A protein surface made largely of β-strands poses an awkward chemical problem. Its side chains mix charged, polar and oily groups, and a partner has to repay the cost of stripping water from them with well-placed contacts of its own. Here the surface belongs to a thioesterase domain-containing protein, and the partner is a helical minibinder of 87 residues. All structures and effects on binding described here come from computation, not laboratory measurement.

The target: MPDPSDAGPGAGDSDRRPAPSSGEADRTAVVERLYGEVPFHRRHDLEVLAVTPERASVKLPFDPGLVGNPDLGSVHGGVVSALVDLAGAAVFVGGREAFTPTIDLRVNYLEAAGREPLYATATVDRRGADIGVASVEVESGDAVCATGTGVYKLTDD

The starting binder: SMFARAQAKAAELSKEIDPEDAARKVFLALLGELKARFAANRDDPEAKKNIRESVVDLVAFLKFEVGNQPKDQPRLDDARALIREIQ

Backbone model:
Amino acid sequence: MPDPSDAGPGAGDSDRRPAPSSGEADRTAVVERLYGEVPFHRRHDLEVLAVTPERASVKLPFDPGLVGNPDLGSVHGGVVSALVDLAGAAVFVGGREAFTPTIDLRVNYLEAAGREPLYATATVDRRGADIGVASVEVESGDAVCATGTGVYKLTDD
Amino acid sequence: SMFARAQAKAAELSKEIDPEDAARKVFLALLGELKARFAANRDDPEAKKNIRESVVDLVAFLKFEVGNQPKDQPRLDDARALIREIQ
Repeated sequence: MPDPSDAGPGAGDSDRRPAPSSGEADRTAVVERLYGEVPFHRRHDLEVLAVTPERASVKLPFDPGLVGNPDLGSVHGGVVSALVDLAGAAVFVGGREAFTPTIDLRVNYLEAAGREPLYATATVDRRGADIGVASVEVESGDAVCATGTGVYKLTDD
Repeated sequence: SMFARAQAKAAELSKEIDPEDAARKVFLALLGELKARFAANRDDPEAKKNIRESVVDLVAFLKFEVGNQPKDQPRLDDARALIREIQ
């Protein structure tokens, strides 16, 4: 379900390209800007905490509308999947300054995600010419509630 | 946020020492501060909630800066124990 790849670029192409600079602050700002344009991310108040060439950190605030299991009050597994997907992509989006369609996503749901913000940390496993791979850990409170792997297309073709 | 505060402190310290070492030092200092604030506010639910959220932020900060290196596991475990203690 969760797939940020349908967030197409805007129309115009001129005057959009900022001058690149090095370091964390530039990549964080790029991802903040691009992810802030995604309606799904806006709807859920997604926060981009930081992005470097190697890692990304994002936070999803809790909202009762995220609940899946009404008896436990835990966050829906599909929401956790969406977070794994978008966190893994962030590490590549920052470097490409463009969205990176998801090719494959695997999620291991280890524990129920309670009624708390979710934090996802993504780490690059491989940065190839055409394909990027990132590992993600999702934390709820004191526990890693999910892990996953995202595979992303790094080319425009 | 505590994530942003930790980042700012680590960035400043990184001008003088290795960036990962800076992150570790900042993490330990801020965790110590949060432990002291919890001890002083054990009967204040709103303070406890804010402190707990700050510890969760601090865990995210350290994982972002240094990843899941084995030598960092005791620091992460210490912070997670505090998160569990603050209810």

Each variant is compared with the parent, the best design up to that point. Every swap is in the binder.

The first variant combines A60V and R80K. Ala60 rests on target Tyr119, while Arg80 forms a salt bridge with target Glu139 and leans on Asp142. Introduce these swaps and predicted binding declines. Val60 still meets the tyrosine, but Lys80 misses the bridge, and the binder shifts, loosening contacts made by its Phe3 and Phe64. Valine's extra bulk or lysine's shorter reach could be responsible.

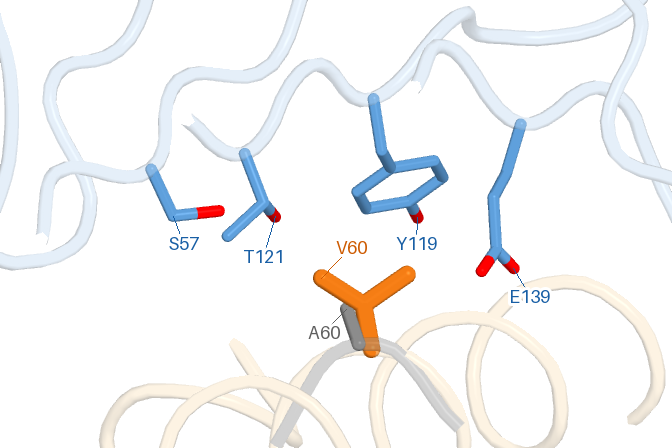
A60V beside target Tyr119, Thr121 and Glu139, with old side chains gray, new ones orange and target residues blue. Dashes in these pictures mark polar contacts in a single prediction; the description keeps to bonds found in a majority of the models.

Next come V56L, K63W, G67E and R80H. Val56 touches target Tyr119, Lys63 pairs with target Glu137 and Glu139, Gly67 grazes target Arg55, and Arg80 bridges to Glu139. The modelled consequence for complex formation is a large loss. Trp63 lies against target Glu137 and Val144, and His80 hydrogen-bonds to Glu139, but the salt bridges from both positions vanish and the binder shifts. These acids probably need positive partners.

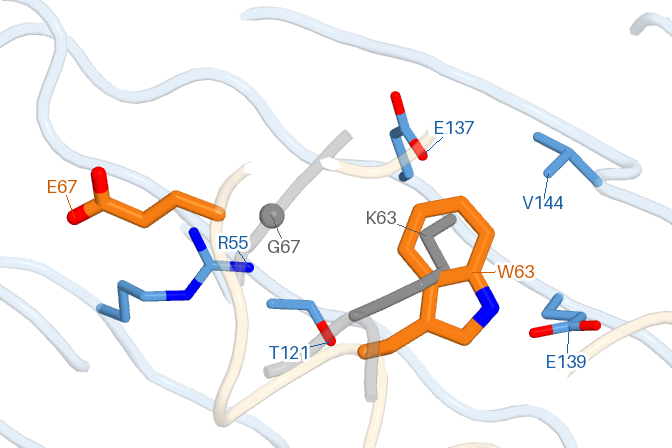
K63W and G67E near target Arg55, Glu137, Glu139 and Val144.

Another variant carries R52Y, D57N, A60G and E65M. Arg52 pairs with target Glu116, Asp57 and Ala60 contact target Tyr119, and Glu65 makes a backbone hydrogen bond with target Arg55 while sitting near the like-charged Glu24. The predicted verdict is a severely impaired binder, with no reliable docking arrangement. Losing a salt bridge and putting flexible glycine into a helix are both plausible causes.

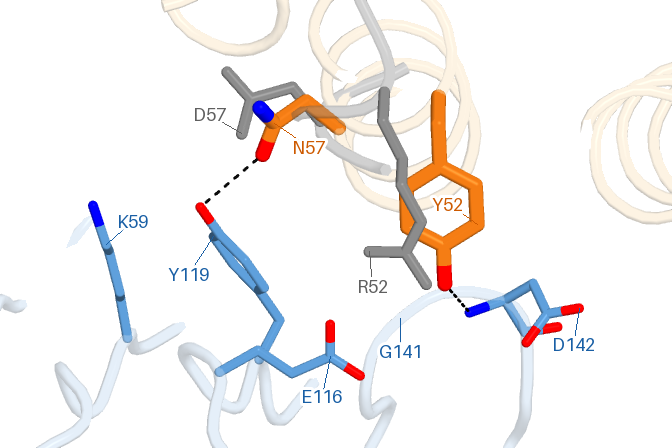
R52Y and D57N near target Lys59, Glu116 and Tyr119.

In E20R, V59I, F64L and R80I, the old Glu20 and Val59 only brush the target. Phe64 covers a broad patch, including target Ala50, Thr52 and Arg55 through Ser57, and Arg80 pairs with target Glu139. Predicted affinity sinks far below the parent's. The complex is too uncertain to read, although isoleucine clearly cannot supply arginine's charge.

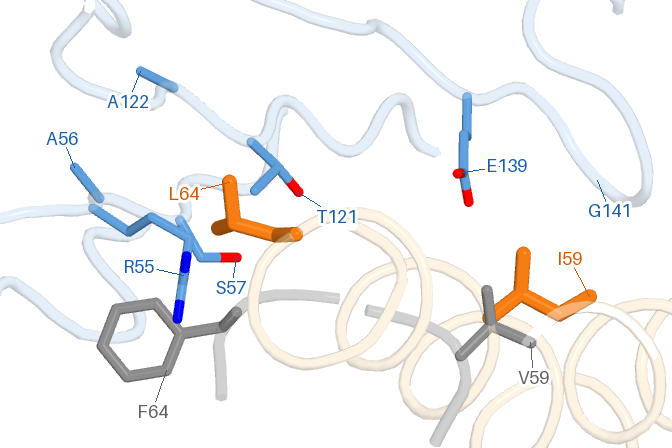
F64L and V59I overlaid on the parent's pose, near target Arg55, Ser57 and Glu139.

The pair R37A and D57P replaces an arginine with no steady target contact and the aspartate that hydrogen-bonds to target Tyr119. This variant is expected to gain affinity, and it becomes the parent. Pro57 lies against the tyrosine ring, while Ala37 stays out of contact. Nonpolar packing may help, but proline usually strains a helix, and the contacts do not settle which swap matters.

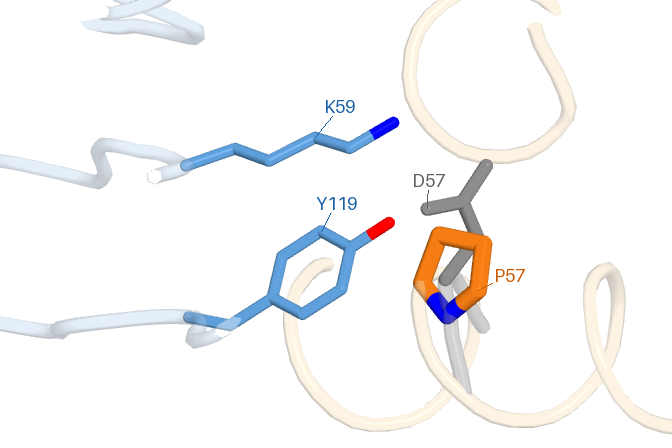
D57P beside target Lys59 and Tyr119.

R52A and I83N alter the arginine paired with target Glu116 and the isoleucine resting on target Gly141 and Asp142. With them, computed binding falls steeply. No dependable pose emerges, perhaps because a salt bridge and a nonpolar contact with neighboring target loops are given up together.

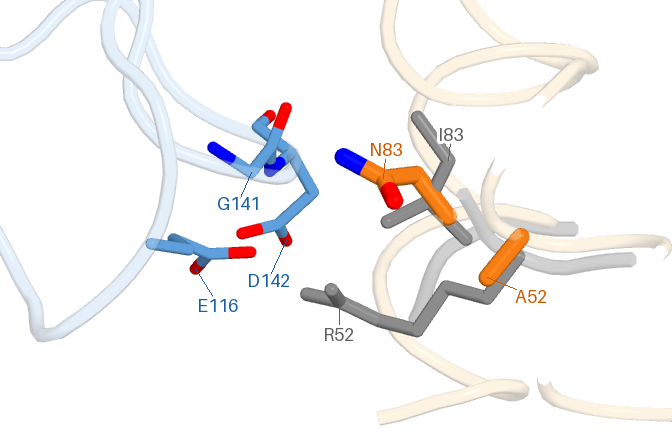
I83N and R52A overlaid on the parent's pose, near target Glu116, Gly141 and Asp142.

Now take F3M, A8R, A60L and R84N. Phe3 sits on target Leu49, Ala50 and Ser57, Ala8 has no steady partner, Ala60 meets target Tyr119, and Arg84 pairs with target Asp142. The result is a large predicted loss, without a credible placement of the binder. Leucine may crowd the space alanine occupies, though an aromatic ring and a salt bridge also go.

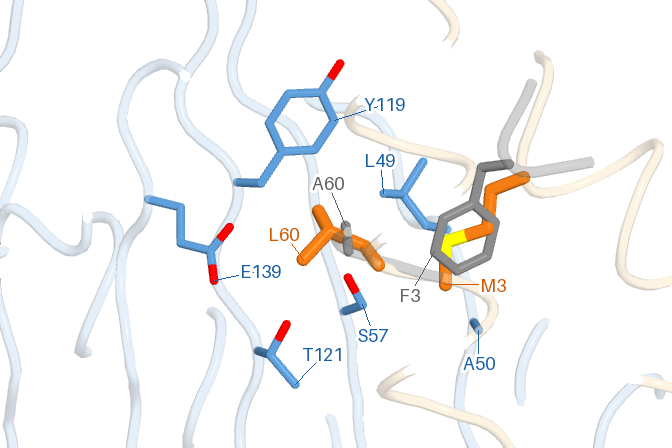
F3M and A60L near target Leu49, Ala50, Ser57 and Tyr119.

F3Y, F64M, R84E and Q87E change the two phenylalanines around target Ala50, the partner of target Asp142, and a terminal glutamine with no steady contact. The model judges this binder greatly impaired. In a shifted pose, Met64 keeps most of its patch, but Tyr3 retains only target Leu49 and Glu84 disengages. An acid facing Asp142 is probably repelled.

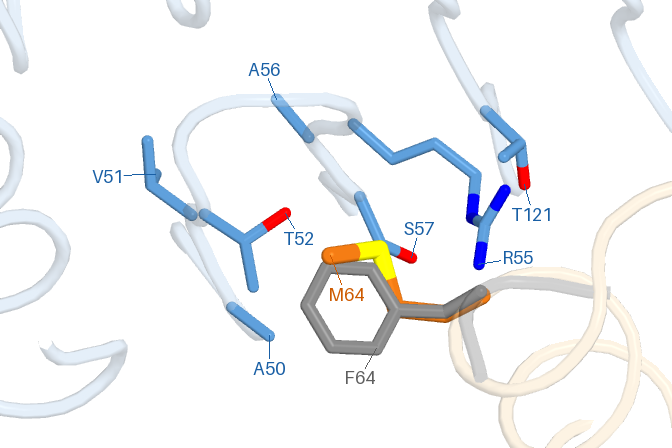
F64M against target Ala50, Thr52, Arg55 and Ser57.

F64L and I83T shrink the side chains over the target's Ala50 patch and its Gly141–Asp142 loop. Modelled affinity drops below the parent's. Thr83 keeps both loop contacts, whereas Leu64 loses target Glu24, Val51 and Thr52. Less nonpolar surface is presumably buried, but the cost cannot be assigned to either swap.

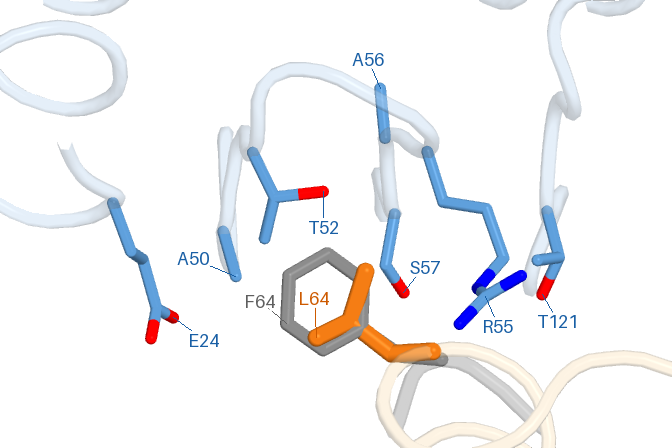
F64L near target Glu24, Ala50, Thr52 and Arg55.

The next variant joins A11R, V56M, P57D and F64L. Ala11 barely reaches target Ala19, Val56 and Pro57 touch target Tyr119, and Phe64 fills its broad patch. The combination is predicted to gain affinity, and it becomes the parent. Arg11 forms a salt bridge with target Glu24, Met56 extends to target Gly141, and Leu64 holds most of the patch. As the pose shifts, the restored Asp57 hydrogen-bonds to Tyr119 and joins binder Glu53 in pairing with target Lys59. The added charge pairs are a likely benefit, and leucine's mixed showing suggests that its value depends on the accompanying swaps.

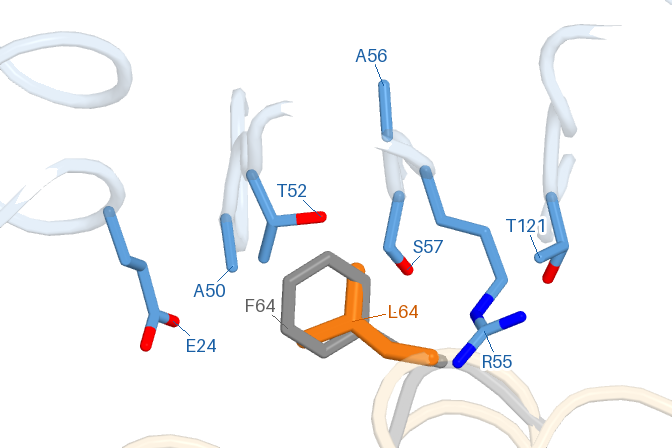
F64L amid target Ala50, Thr52, Arg55, Ala56 and Ser57.

V59F and L64R replace a valine that skims target Glu139 and the leucine lying on target Ala50 and Arg55. Introduce them and predicted binding collapses, leaving no trustworthy pose. Arginine would bring a positive charge onto a partly nonpolar patch beside Arg55, and Phe59 may be too bulky.

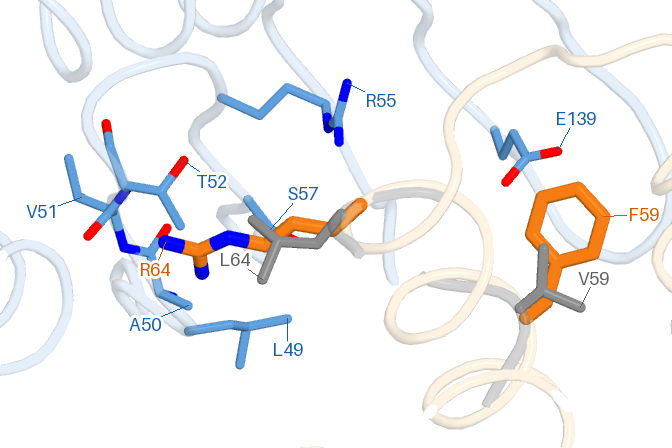
L64R and V59F overlaid on the parent's pose, near target Ala50, Arg55 and Glu139.

F3H, R11M, D57T and K63R involve the ring on target Leu49, Ala50 and Ser57, and the salt bridges to target Glu24, Lys59, Glu137 and Glu139. The computed effect on the complex is a heavy loss. Arg63 preserves both of its bridges and Thr57 still hydrogen-bonds to target Tyr119. However, positions 11 and 57 lose their charge pairs and His3 keeps only Leu49, which together probably explains the drop.

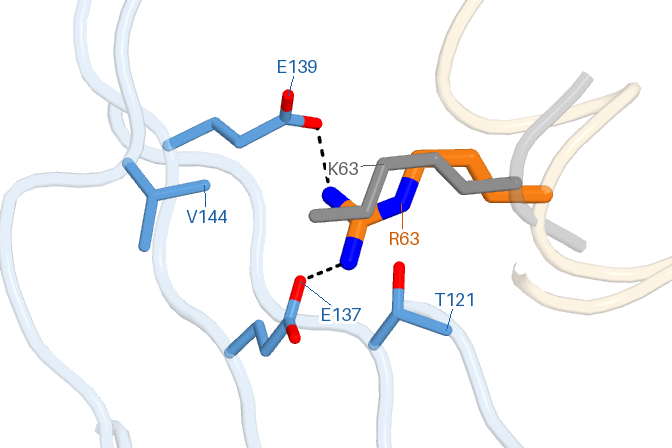
K63R near target Thr121, Glu137, Glu139 and Val144.

With D57F, L64F, G67M and R80K, the starting points are Asp57 on target Lys59 and Tyr119, Leu64 on its patch, Gly67 grazing target Arg55, and Arg80 paired with target Glu139. The prediction is an impaired binder. Phe57 and Met67 add packing, Phe64 meets the same residues as leucine, and Lys80 keeps the bridge. The extra packing apparently does not repay Asp57's lost polar bonds and the contacts binder Lys63 gives up with target Arg55 and Thr121.

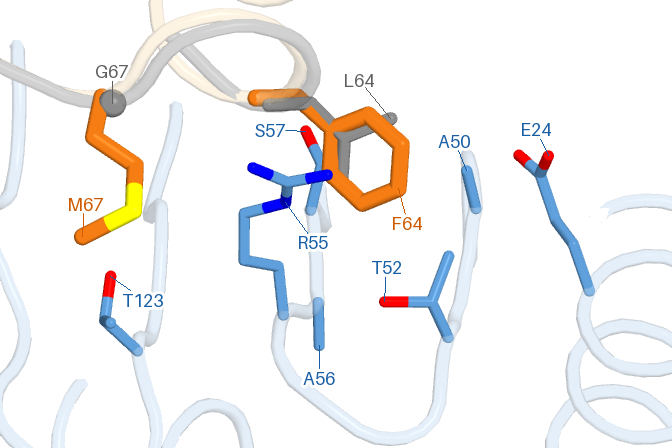
L64F and G67M near target Ala50, Arg55 and Thr123.

Consider M56Q, L64V, E65Y and I83L. Met56 touches target Tyr119 and Gly141, Leu64 covers its patch, Glu65 sits near target Glu24, and Ile83 meets target Gly141 and Asp142. Predicted affinity stays about level, and the parent is retained. Gln56 hydrogen-bonds to target Glu116, while Tyr65 replaces a like-charge encounter with a hydrogen bond to Glu24 and covers target Thr52, which Val64 no longer reaches. Both contacts with Gly141 disappear, so gains and losses may cancel.

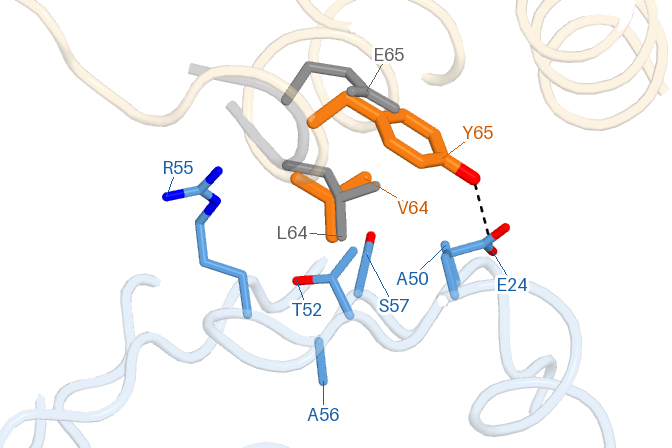
L64V and E65Y near target Glu24, Ala50 and Thr52.

D57H and R84K replace the salt-bridge partners of target Lys59 and Asp142. This variant is expected to lose affinity. His57 still hydrogen-bonds to target Tyr119 and Lys84 still touches Asp142, but neither forms a bridge, and binder Ala60 leaves the tyrosine. Staying in contact seems a poor substitute for pairing charges here.

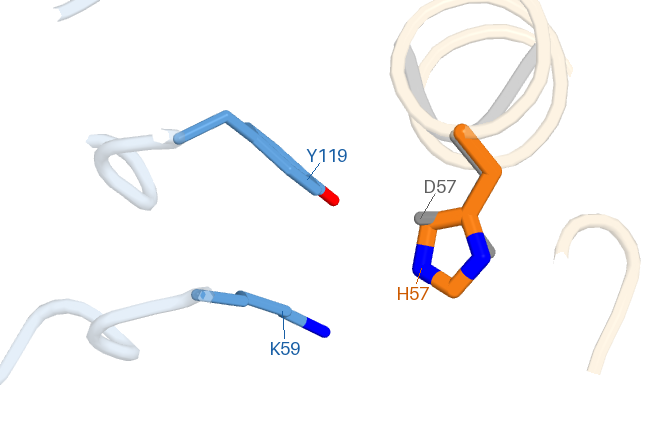
D57H beside target Lys59 and Tyr119.

The best design carries A11R, R37A, V56M and F64L, with Asp57 back as it began. It has a confidently modelled interface and is predicted to bind far better than the starting binder.

Its sequence: SMFARAQAKARELSKEIDPEDAARKVFLALLGELKAAFAANRDDPEAKKNIRESVMDLVAFLKLEVGNQPKDQPRLDDARALIREIQ

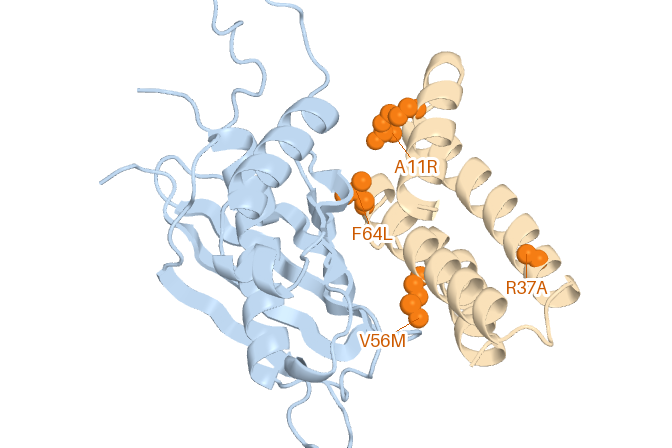
The final complex, with the target pale blue, the binder pale orange and side chains that differ from the start as orange spheres.

The predictions favor a binder that combines nonpolar packing with matched charges, although no swap is tested alone. Packing comes from Phe3 on target Leu49, Ala50 and Ser57, a hydrophobic residue at 64 over target Ala50 and Arg55 through Ser57, Met56 and a small Ala60 on target Tyr119, and Ile83 on the target's Gly141–Asp142 loop. Position 64 accommodates phenylalanine, leucine or valine, depending on context.

The target's acids call for positive partners: Arg11 for Glu24, Arg52 for Glu116, Lys63 for Glu137 and Glu139, Arg80 for Glu139, and Arg84 for Asp142. Target Lys59 is met by binder Glu53 and Asp57. The predictions argue against removing or reversing these charges, assuming that lysine can stand in for arginine, replacing Phe3, enlarging binder positions 59 or 60, or placing a positive charge at 64.